Target, an ATPase from Gammaproteobacteria: MHNYTVKYLFNGEPRTHSFELSQARLPVHEAAMHLLQLHLGDAENSLVMPTADSTPEEILEQAERVGLTRIEVVGLAG

Starting nanobody, numbered sequentially along the chain: DVQLVESGGGVVQPGGSLRLSCVASGYTGSILWMGWYRQAPGKEREKVAHITSDGGTAYADSAKGRFTISRDESKNTVYLQMNSLRPEDTAAYYCRAYFPDQFRFYWGQGTLVTVSS

Backbone model:
């Protein structure tokens, strides 16, 4: 297992989440997808969620549209 | 496979209290988001509360001041402490959680809460 810390702004406010994944790297767009699920994945705004076919760029663009910016994966190698 | 198992439901009088539990198993990695939904007969499912891996919480207006969501130290269990229960709180209560290693949300099977005199 690998530990990751993700730093970002949500509507301009600094936020941090840490979590553990089995994968050895965490690309920024996958971190963005997790953050989208964290903030918007509760079924109220399914129309704003990326689809299974979304590209990394589309995921990052959607994250920015809903206020998730400056996403940085600060790896604490697990 | 990932499973969420709720418990703690039952029949209680108005003004009473219940504590719901949801235990996650069959997963790898961390759980980023855990929450409770409820569905009363004939109504749409609604969010009640959630807690994130950093300890942030959010509550529906109907739950504020009466319900408290929390996680245990192992972080595989989420609780919903329900106080000052009212008949309109009668519903099936469902656990929901997001598992980043599995890249999806899962639902539990539900536990029934009945508030009646």
């Amino acid at each position: 297992m690998h530990n990751y810390t993700v730093k970002y702004l949500f509507n301009g406010e600094p936020r941090t989440h840490s979590f553990e994944l089995s994968q050895a790297r965490l690309p920024v767009h996958e971190a963005a997808m997790h953050l989208l699920q964290l903030h918007l994945g509760d079924a109220e705004n399914s129309l704003v969620m990326p689809t299974a076919d979304s590209t990394p760029e589309e995921i990052l663009e959607q994250a920015e549209r809903v206020g998730l910016t400056r996403i940085e994966v600060v790896g604490l190698a697990g | 496979d990932v499973q969420l198992v709720e418990s703690g439901g039952g029949v209680v009088q108005p003004g009473g209290s219940l504590r719901l539990s949801c235990v996650a198993s069959g997963y790898t990695g961390s759980i980023l988001w855990m929450g409770w939904y409820r569905q009363a007969p004939g109504k749409e499912r609604e969010k009640v509360a959630h807690i994130t891996s950093d300890g942030g919480t959010a509550y529906a207006d109907s739950a504020k001041g009466r319900f408290t969501i929390s996680r245990d130290e192992s972080k595989n269990t989420v609780y919903l402490q329900m106080n000052s229960l009212r008949p309109e709180d009668t519903a099936a209560y469902y656990c929901r959680a997001y598992f980043p290693d599995q890249f999806r949300f899962y639902w539990g099977q539900g536990t029934l809460v009945t508030v009646s005199s």

Every structure and every effect on binding described here is computed, not measured.

## Mutant 1

Would the binder be expected to bind better or worse after Asp54His?

Result: Worse, by prediction. In the binder's CDR2, Asp54 rests against the target's His17. The histidine mutant cannot be placed reliably on the target, so contacts do not explain the loss. The starting design remains the reference, the best design so far, on which each mutant is built.

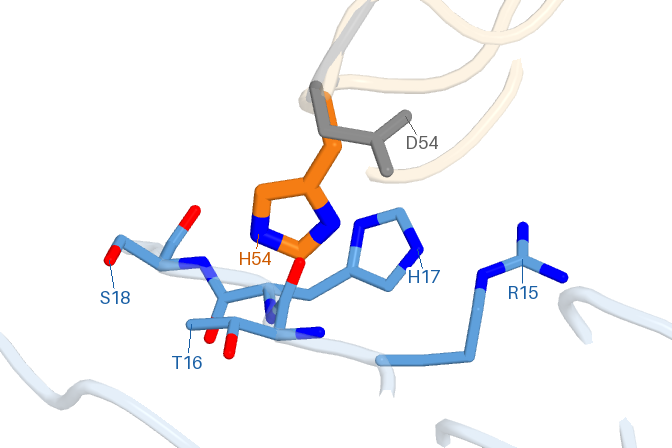
Asp54His overlaid on the earlier pose near target His17 and Ser18, with the old side chain gray, the new one orange and target residues blue. In every panel, a dashed line is a polar contact in that particular model; the text goes by what most predictions agree on, which may be fewer bonds.

## Mutant 2

Does the Phe103Ile mutant outperform the reference in predicted binding?

Result: No, it underperforms. Phe103 in CDR3 lies against the target's helical residues Glu30, Met33 and His34. Isoleucine gives no dependable pose, perhaps because a smaller, branched side chain cannot cover that surface as the ring does.

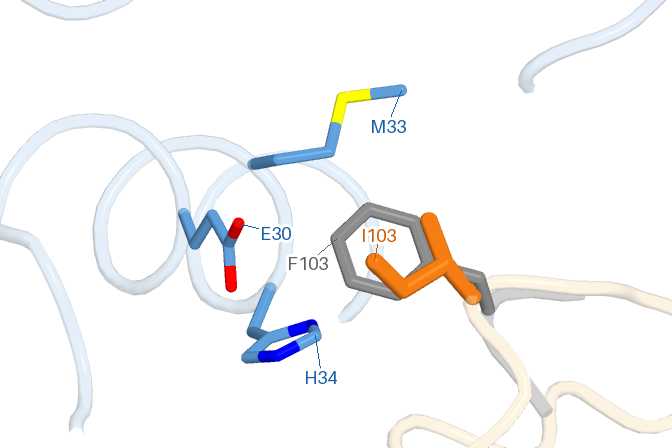
Phe103Ile beside target Glu30, Met33 and His34.

## Mutant 3

True or false: Tyr98Ser weakens predicted binding.

Result: True, it becomes weaker. Tyr98 in CDR3 hydrogen-bonds to target His34 and presses against both His34 and Gln37. The mutant's placement is uncertain, but serine is probably too short for either job.

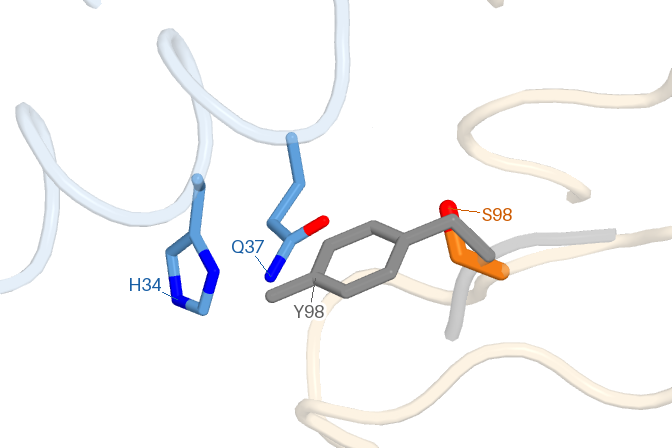
Tyr98Ser overlaid on the earlier pose, with target His34 and Gln37.

## Mutant 4

Would Gly29Trp + Tyr98Arg + Phe103Trp leave the nanobody binding any differently from the reference?

Result: Yes, it is predicted to bind far more weakly. Gly29 in CDR1 only grazes target Met1 and Glu20, whereas the binder's Tyr98 and Phe103 cover the helical surface around target His34. No convincing complex emerges. Replacing both rings may be costly, but no single substitution can be blamed.

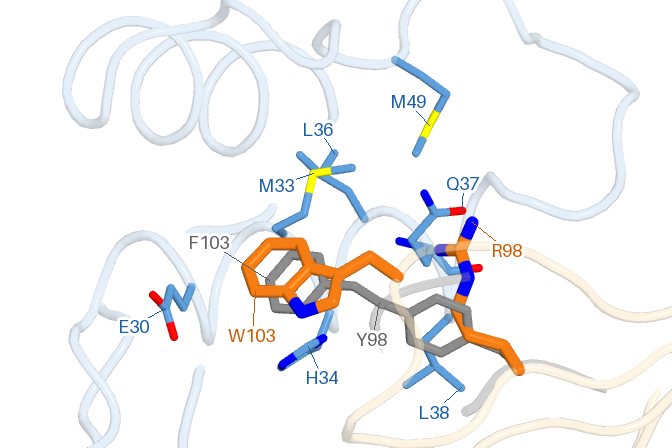
Phe103Trp and Tyr98Arg overlaid on the earlier pose, near target Glu30, Met33, His34 and Gln37.

## Mutant 5

Is complex formation predicted to be favored or disfavored by Ser53Asp?

Result: Strongly favored. Both side chains hydrogen-bond from CDR2 to target His17, and the gain comes although binder Ser30 loses a backbone-to-backbone hydrogen bond with target Glu20. A carboxylate may be the better partner for histidine, especially if the ring carries some positive charge. This mutant becomes the reference.

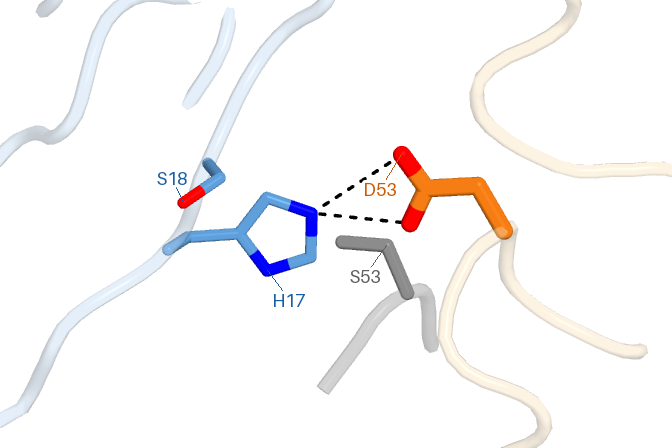
Ser53Asp beside target His17 and Ser18.

## Mutant 6

Would modelled binding be better or worse after Ala58Ser?

Result: Better. Ala58 in CDR2 has no lasting target contact, while serine just reaches target Asp42. Binder Trp33 also leaves Asp42 to lie against target Gln37 and hydrogen-bond to it, so the benefit may be indirect. Ser58 joins Asp53 in the reference.

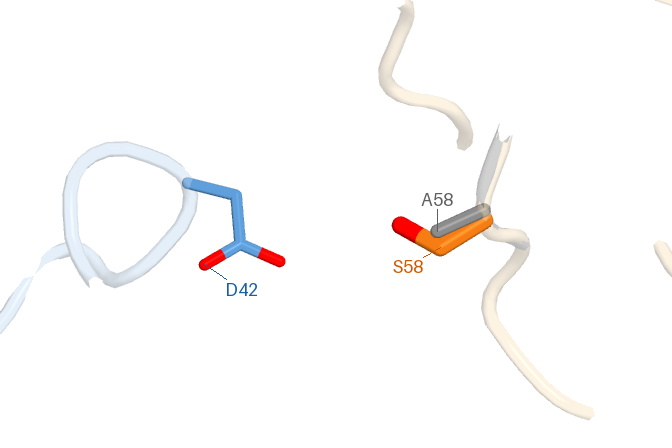
Ala58Ser near target Asp42.

## Mutant 7

Is the Asp101Tyr mutant expected to outperform the reference at binding?

Result: No, it underperforms by a wide margin. Asp101 in CDR3 fits against target Leu21 and Ser22, hydrogen-bonding to both the backbone and side chain of Ser22. Tyrosine yields no reliable pose, and its bulky ring plausibly cannot reproduce those close polar contacts.

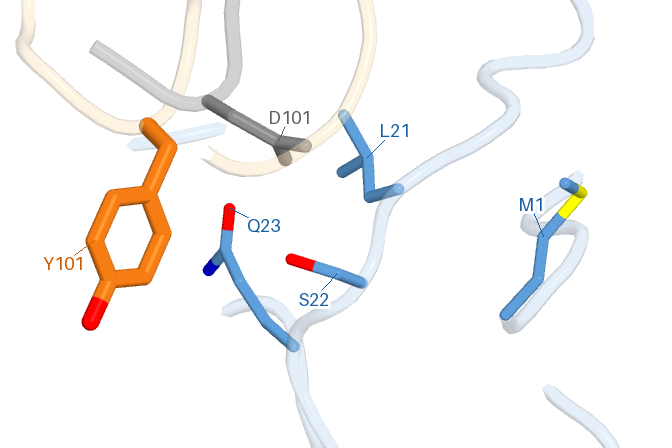
Asp101Tyr with target Leu21, Ser22 and Gln23.

## Mutant 8

True or false: Gly29His + Ser30Asp + Ser58Asp makes the nanobody a weaker binder in the model.

Result: True, much weaker. In CDR1, His29 makes fuller contact with target Met1, and Asp30 leans on target Glu20 while keeping the hydrogen bond to its backbone. However, Asp58 puts a negative charge beside target Asp42, and binder Arg96 loses its hydrogen bond to the backbone of target Gly41. Repulsion is a plausible cause, though it is not tested alone.

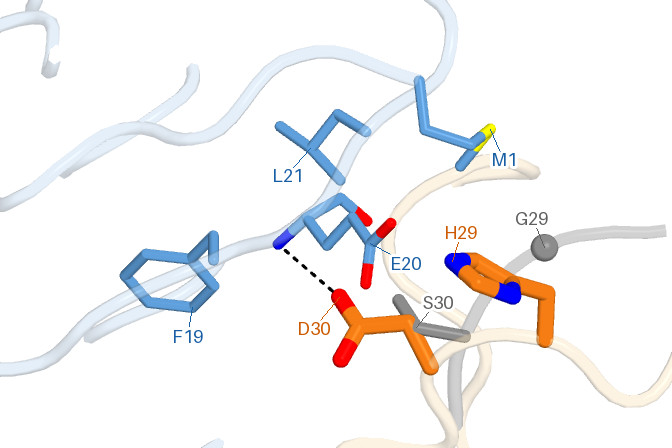
Ser30Asp and Gly29His near target Met1 and Glu20.

## Mutant 9

Would Asp53Ile change how tightly the binder is predicted to hold the target?

Result: Yes, it would hold far more weakly. Isoleucine only brushes target His17 and cannot form aspartate's hydrogen bond. The binder's Tyr37, Thr52 and Asp54 also lose contacts with target Asp42, Leu38 and His17, respectively. With aspartate ahead of serine and isoleucine faring poorly, this position appears to need a good hydrogen-bond acceptor.

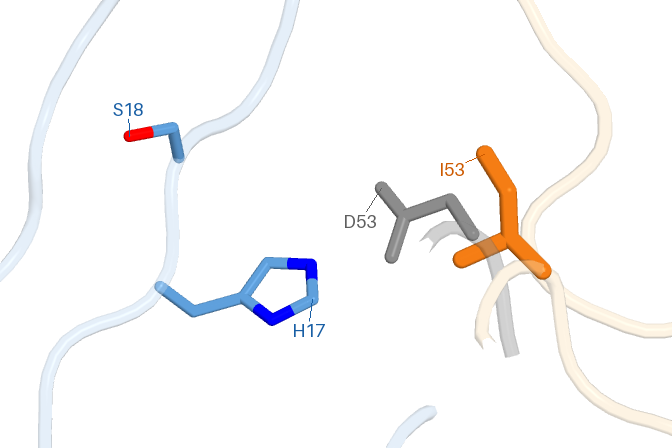
Asp53Ile beside target His17 and Ser18.

## Mutant 10

Does Pro100Gly favor or disfavor the modelled complex?

Result: It strongly disfavors it. Pro100 in CDR3 nestles against target Leu21 and His34, which glycine hardly reaches. Binder Phe105 gains contacts, but Leu32 loses its packing against target Gln37 and Leu38, and binder Trp33 loses a hydrogen bond to the Gln37 backbone. Proline probably supplies both nonpolar surface and loop rigidity.

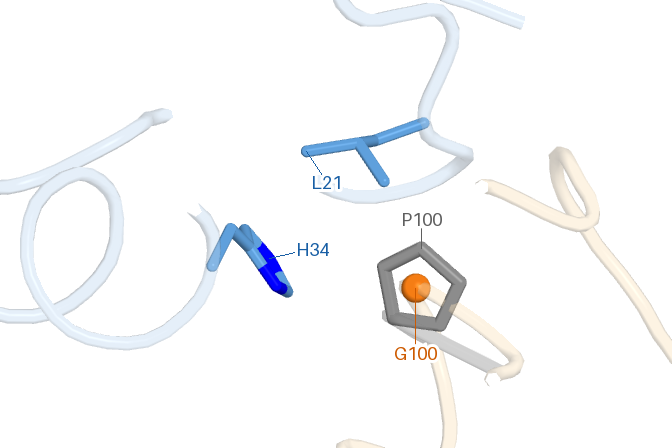
Pro100Gly with target Leu21 and His34.

## Mutant 11

Would the binder bind better or worse after Thr52Asp + Asp54His + Asp101Tyr?

Result: Much worse, according to the prediction. Asp52 in CDR2 keeps threonine's contact with target Leu38, but sets a charge against a nonpolar side chain. Binder His54 retains contact with target His17 and adds Ser18, hydrogen-bonding to its backbone. Binder Tyr101 merely skims target Ser22, giving up aspartate's hydrogen bonds. The changes at 52 and 101 could both contribute.

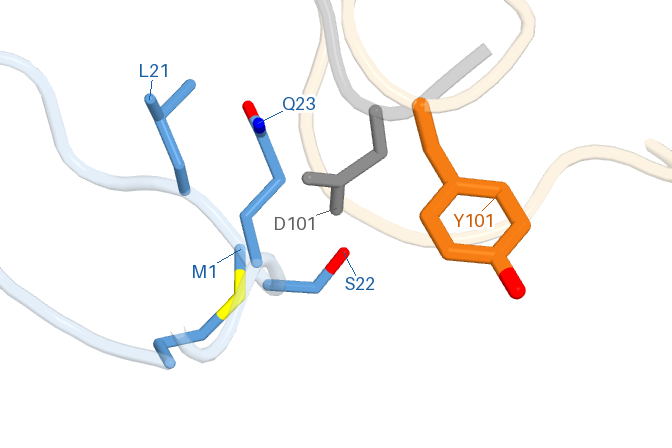
Asp101Tyr in the combined mutant, near target Leu21, Ser22 and Gln23.

## Mutant 12

Does the Phe103Glu mutant outperform the reference in computed binding?

Result: No, it falls far short. The ring's packing against target Glu30, Met33 and His34 gives way to a carboxylate close to Glu30. The binder's Trp33 and Tyr98 also lose packing against target Gln37 and His34, respectively. Lost surface contact and charge repulsion probably compound each other.

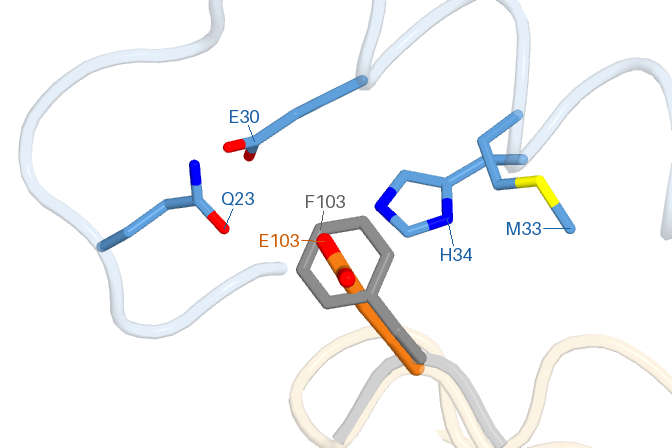
Phe103Glu beside target Glu30, Met33 and His34.

## Mutant 13

True or false: Asp54Glu is expected to weaken binding.

Result: False; predicted binding hardly shifts. The longer acid still rests on target His17 and adds a hydrogen bond to it. Binder Leu32 gains contact with that histidine too, while binder Trp33 loses packing against target Gln37. These changes may cancel, and the reference keeps Asp54.

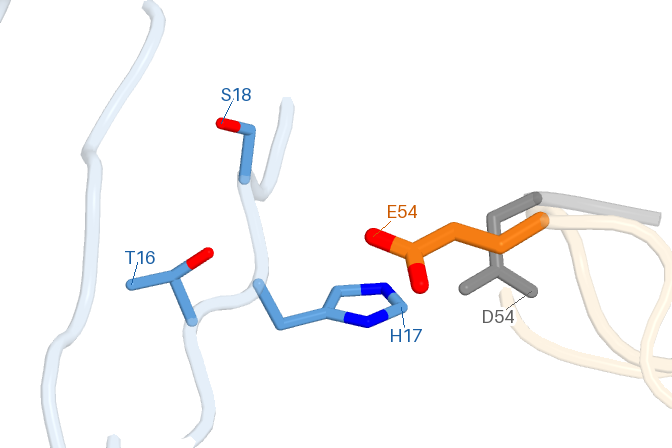
Asp54Glu near target Thr16, His17 and Ser18.

## Mutant 14

Would Tyr98His leave the nanobody binding any differently from the reference?

Result: Yes, far more weakly in the prediction. Tyrosine lies across target His34 and Gln37 and hydrogen-bonds to the former, while the mutant has no trustworthy pose. Histidine is also aromatic and polar, so its shorter reach may be the problem.

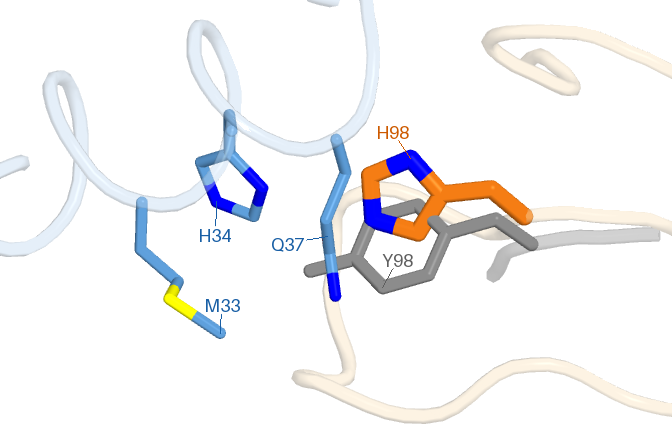
Tyr98His with target Met33, His34 and Gln37.

## Mutant 15

Is complex formation expected to be favored or disfavored by Gly29Ile + Leu32Tyr + Tyr98Phe?

Result: Heavily disfavored. In the reference, Gly29 lightly touches target Met1, and Leu32 in CDR1 sits against target Phe19, Gln37 and Leu38. The larger CDR1 side chains may crowd these sites, and phenylalanine at 98 lacks the hydroxyl that bonds to target His34. The mutant's pose is unresolved, and these effects cannot be separated.

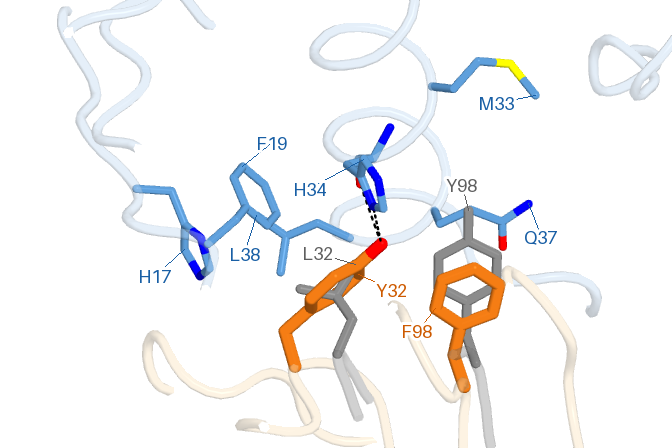
Leu32Tyr and Tyr98Phe near target Phe19, His34, Gln37 and Leu38.

## Mutant 16

Would predicted binding be better or worse after Asp54His + Asp101Tyr + Phe105Thr?

Result: Better. His54 keeps the contact with target His17 and adds packing and a backbone hydrogen bond at Ser18. Binder Tyr101 trades target Leu21 and Ser22 for Gln23. In CDR3, Thr105 grazes target Gln37, where the reference's Phe105 has no stable contact. The binder's Tyr98 and Phe103 newly reach target Met33 and Ile59, respectively, although its Leu32 and Arg96 lose contacts with target Gln37 and Gly41.

Asp54His and Asp101Tyr each fare poorly alone in earlier references, and also together with Thr52Asp, so their effects may depend on context. All three substitutions enter the reference.

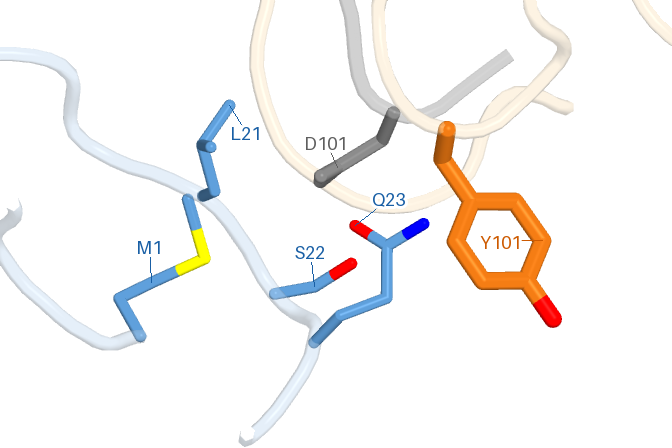
Asp101Tyr in this combination, with target Leu21, Ser22 and Gln23.

## Mutant 17

Does the Thr52Tyr mutant outperform the reference in modelled binding?

Result: No, it underperforms. Tyrosine still meets target Leu38 and adds a hydrogen bond to the backbone of target Gly41. However, binder Trp33 loses contact with Gly41, framework Tyr37 loses its hydrogen bond to the backbone of target Asp42, and framework Lys47 stops packing against Asp42. The large ring seems to unsettle its neighbors, so Thr52 stays.

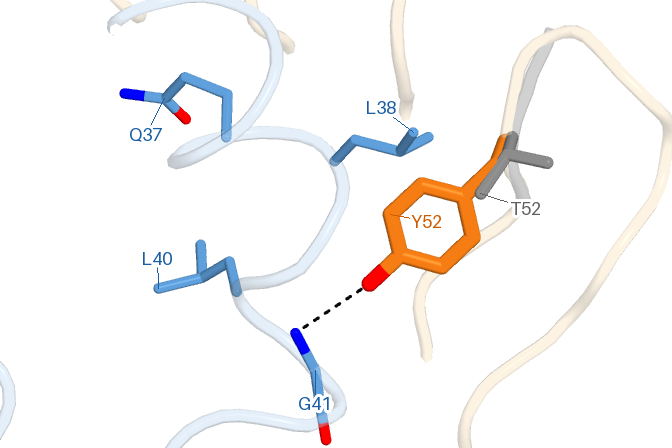
Thr52Tyr near target Gln37, Leu38 and Gly41.

## Mutant 18

True or false: His54Asp + Gly56Pro + Tyr101Asp lowers predicted affinity.

Result: False; it stays about the same. Asp54 keeps target His17 but gives up Ser18, and CDR2 position 56 makes no sustained contact as either residue. Binder Asp101 leaves target Gln23 and recovers Leu21 and the Ser22 hydrogen bonds, while the binder's Tyr98 and Phe103 lose their added contacts. The tie hints that Thr105 matters to the gain in mutant 16, though Gly56Pro clouds the comparison. The reference is unchanged.

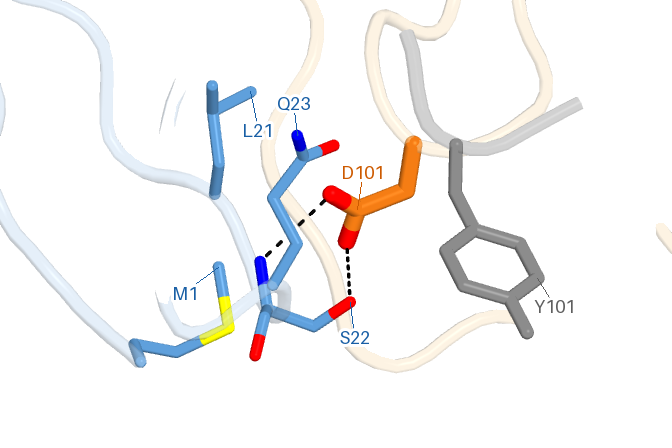
Tyr101Asp beside target Leu21, Ser22 and Gln23.

## What the target wants

The best design carries Ser53Asp + Asp54His + Ala58Ser + Asp101Tyr + Phe105Thr and is predicted to bind far better than the starting nanobody, with a confidently modelled interface.

Final sequence: DVQLVESGGGVVQPGGSLRLSCVASGYTGSILWMGWYRQAPGKEREKVAHITDHGGTSYADSAKGRFTISRDESKNTVYLQMNSLRPEDTAAYYCRAYFPYQFRTYWGQGTLVTVSS

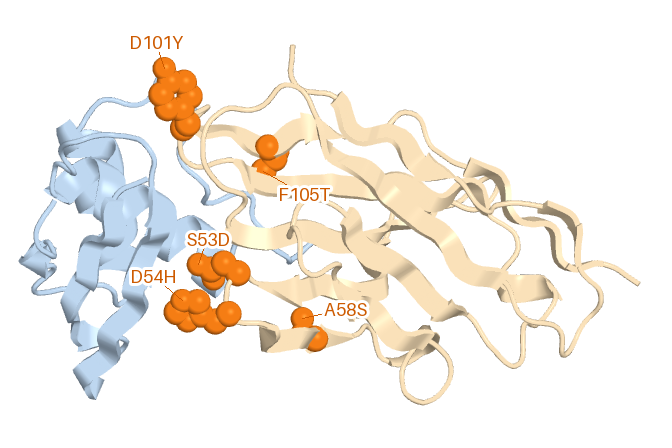
The whole final complex, with the target pale blue, the binder pale orange and side chains that differ from the start as orange spheres.

The predictions favor a binder that covers the target's helical surface from Glu30 to Leu38 with well-fitted rings: tyrosine at 98 for packing and a hydrogen bond, proline at 100 and phenylalanine at 103, supported by the binder's Leu32 and Trp33. Opposite target His17, they favor aspartate at binder position 53. They also prefer a compact threonine at 52 and serine at 58, with framework Tyr37 hydrogen-bonding to target Asp42 and framework Lys47 forming a salt bridge to it.

Binder positions 54 and 101 are more adaptable: with threonine at 105, histidine and tyrosine perform like a pair of aspartates accompanied by Pro56. The predictions discourage smaller side chains at 98, 100 and 103, a nonpolar residue at 53, a bulky ring at 52, and acidic groups close to target Glu30 or, less certainly, Asp42.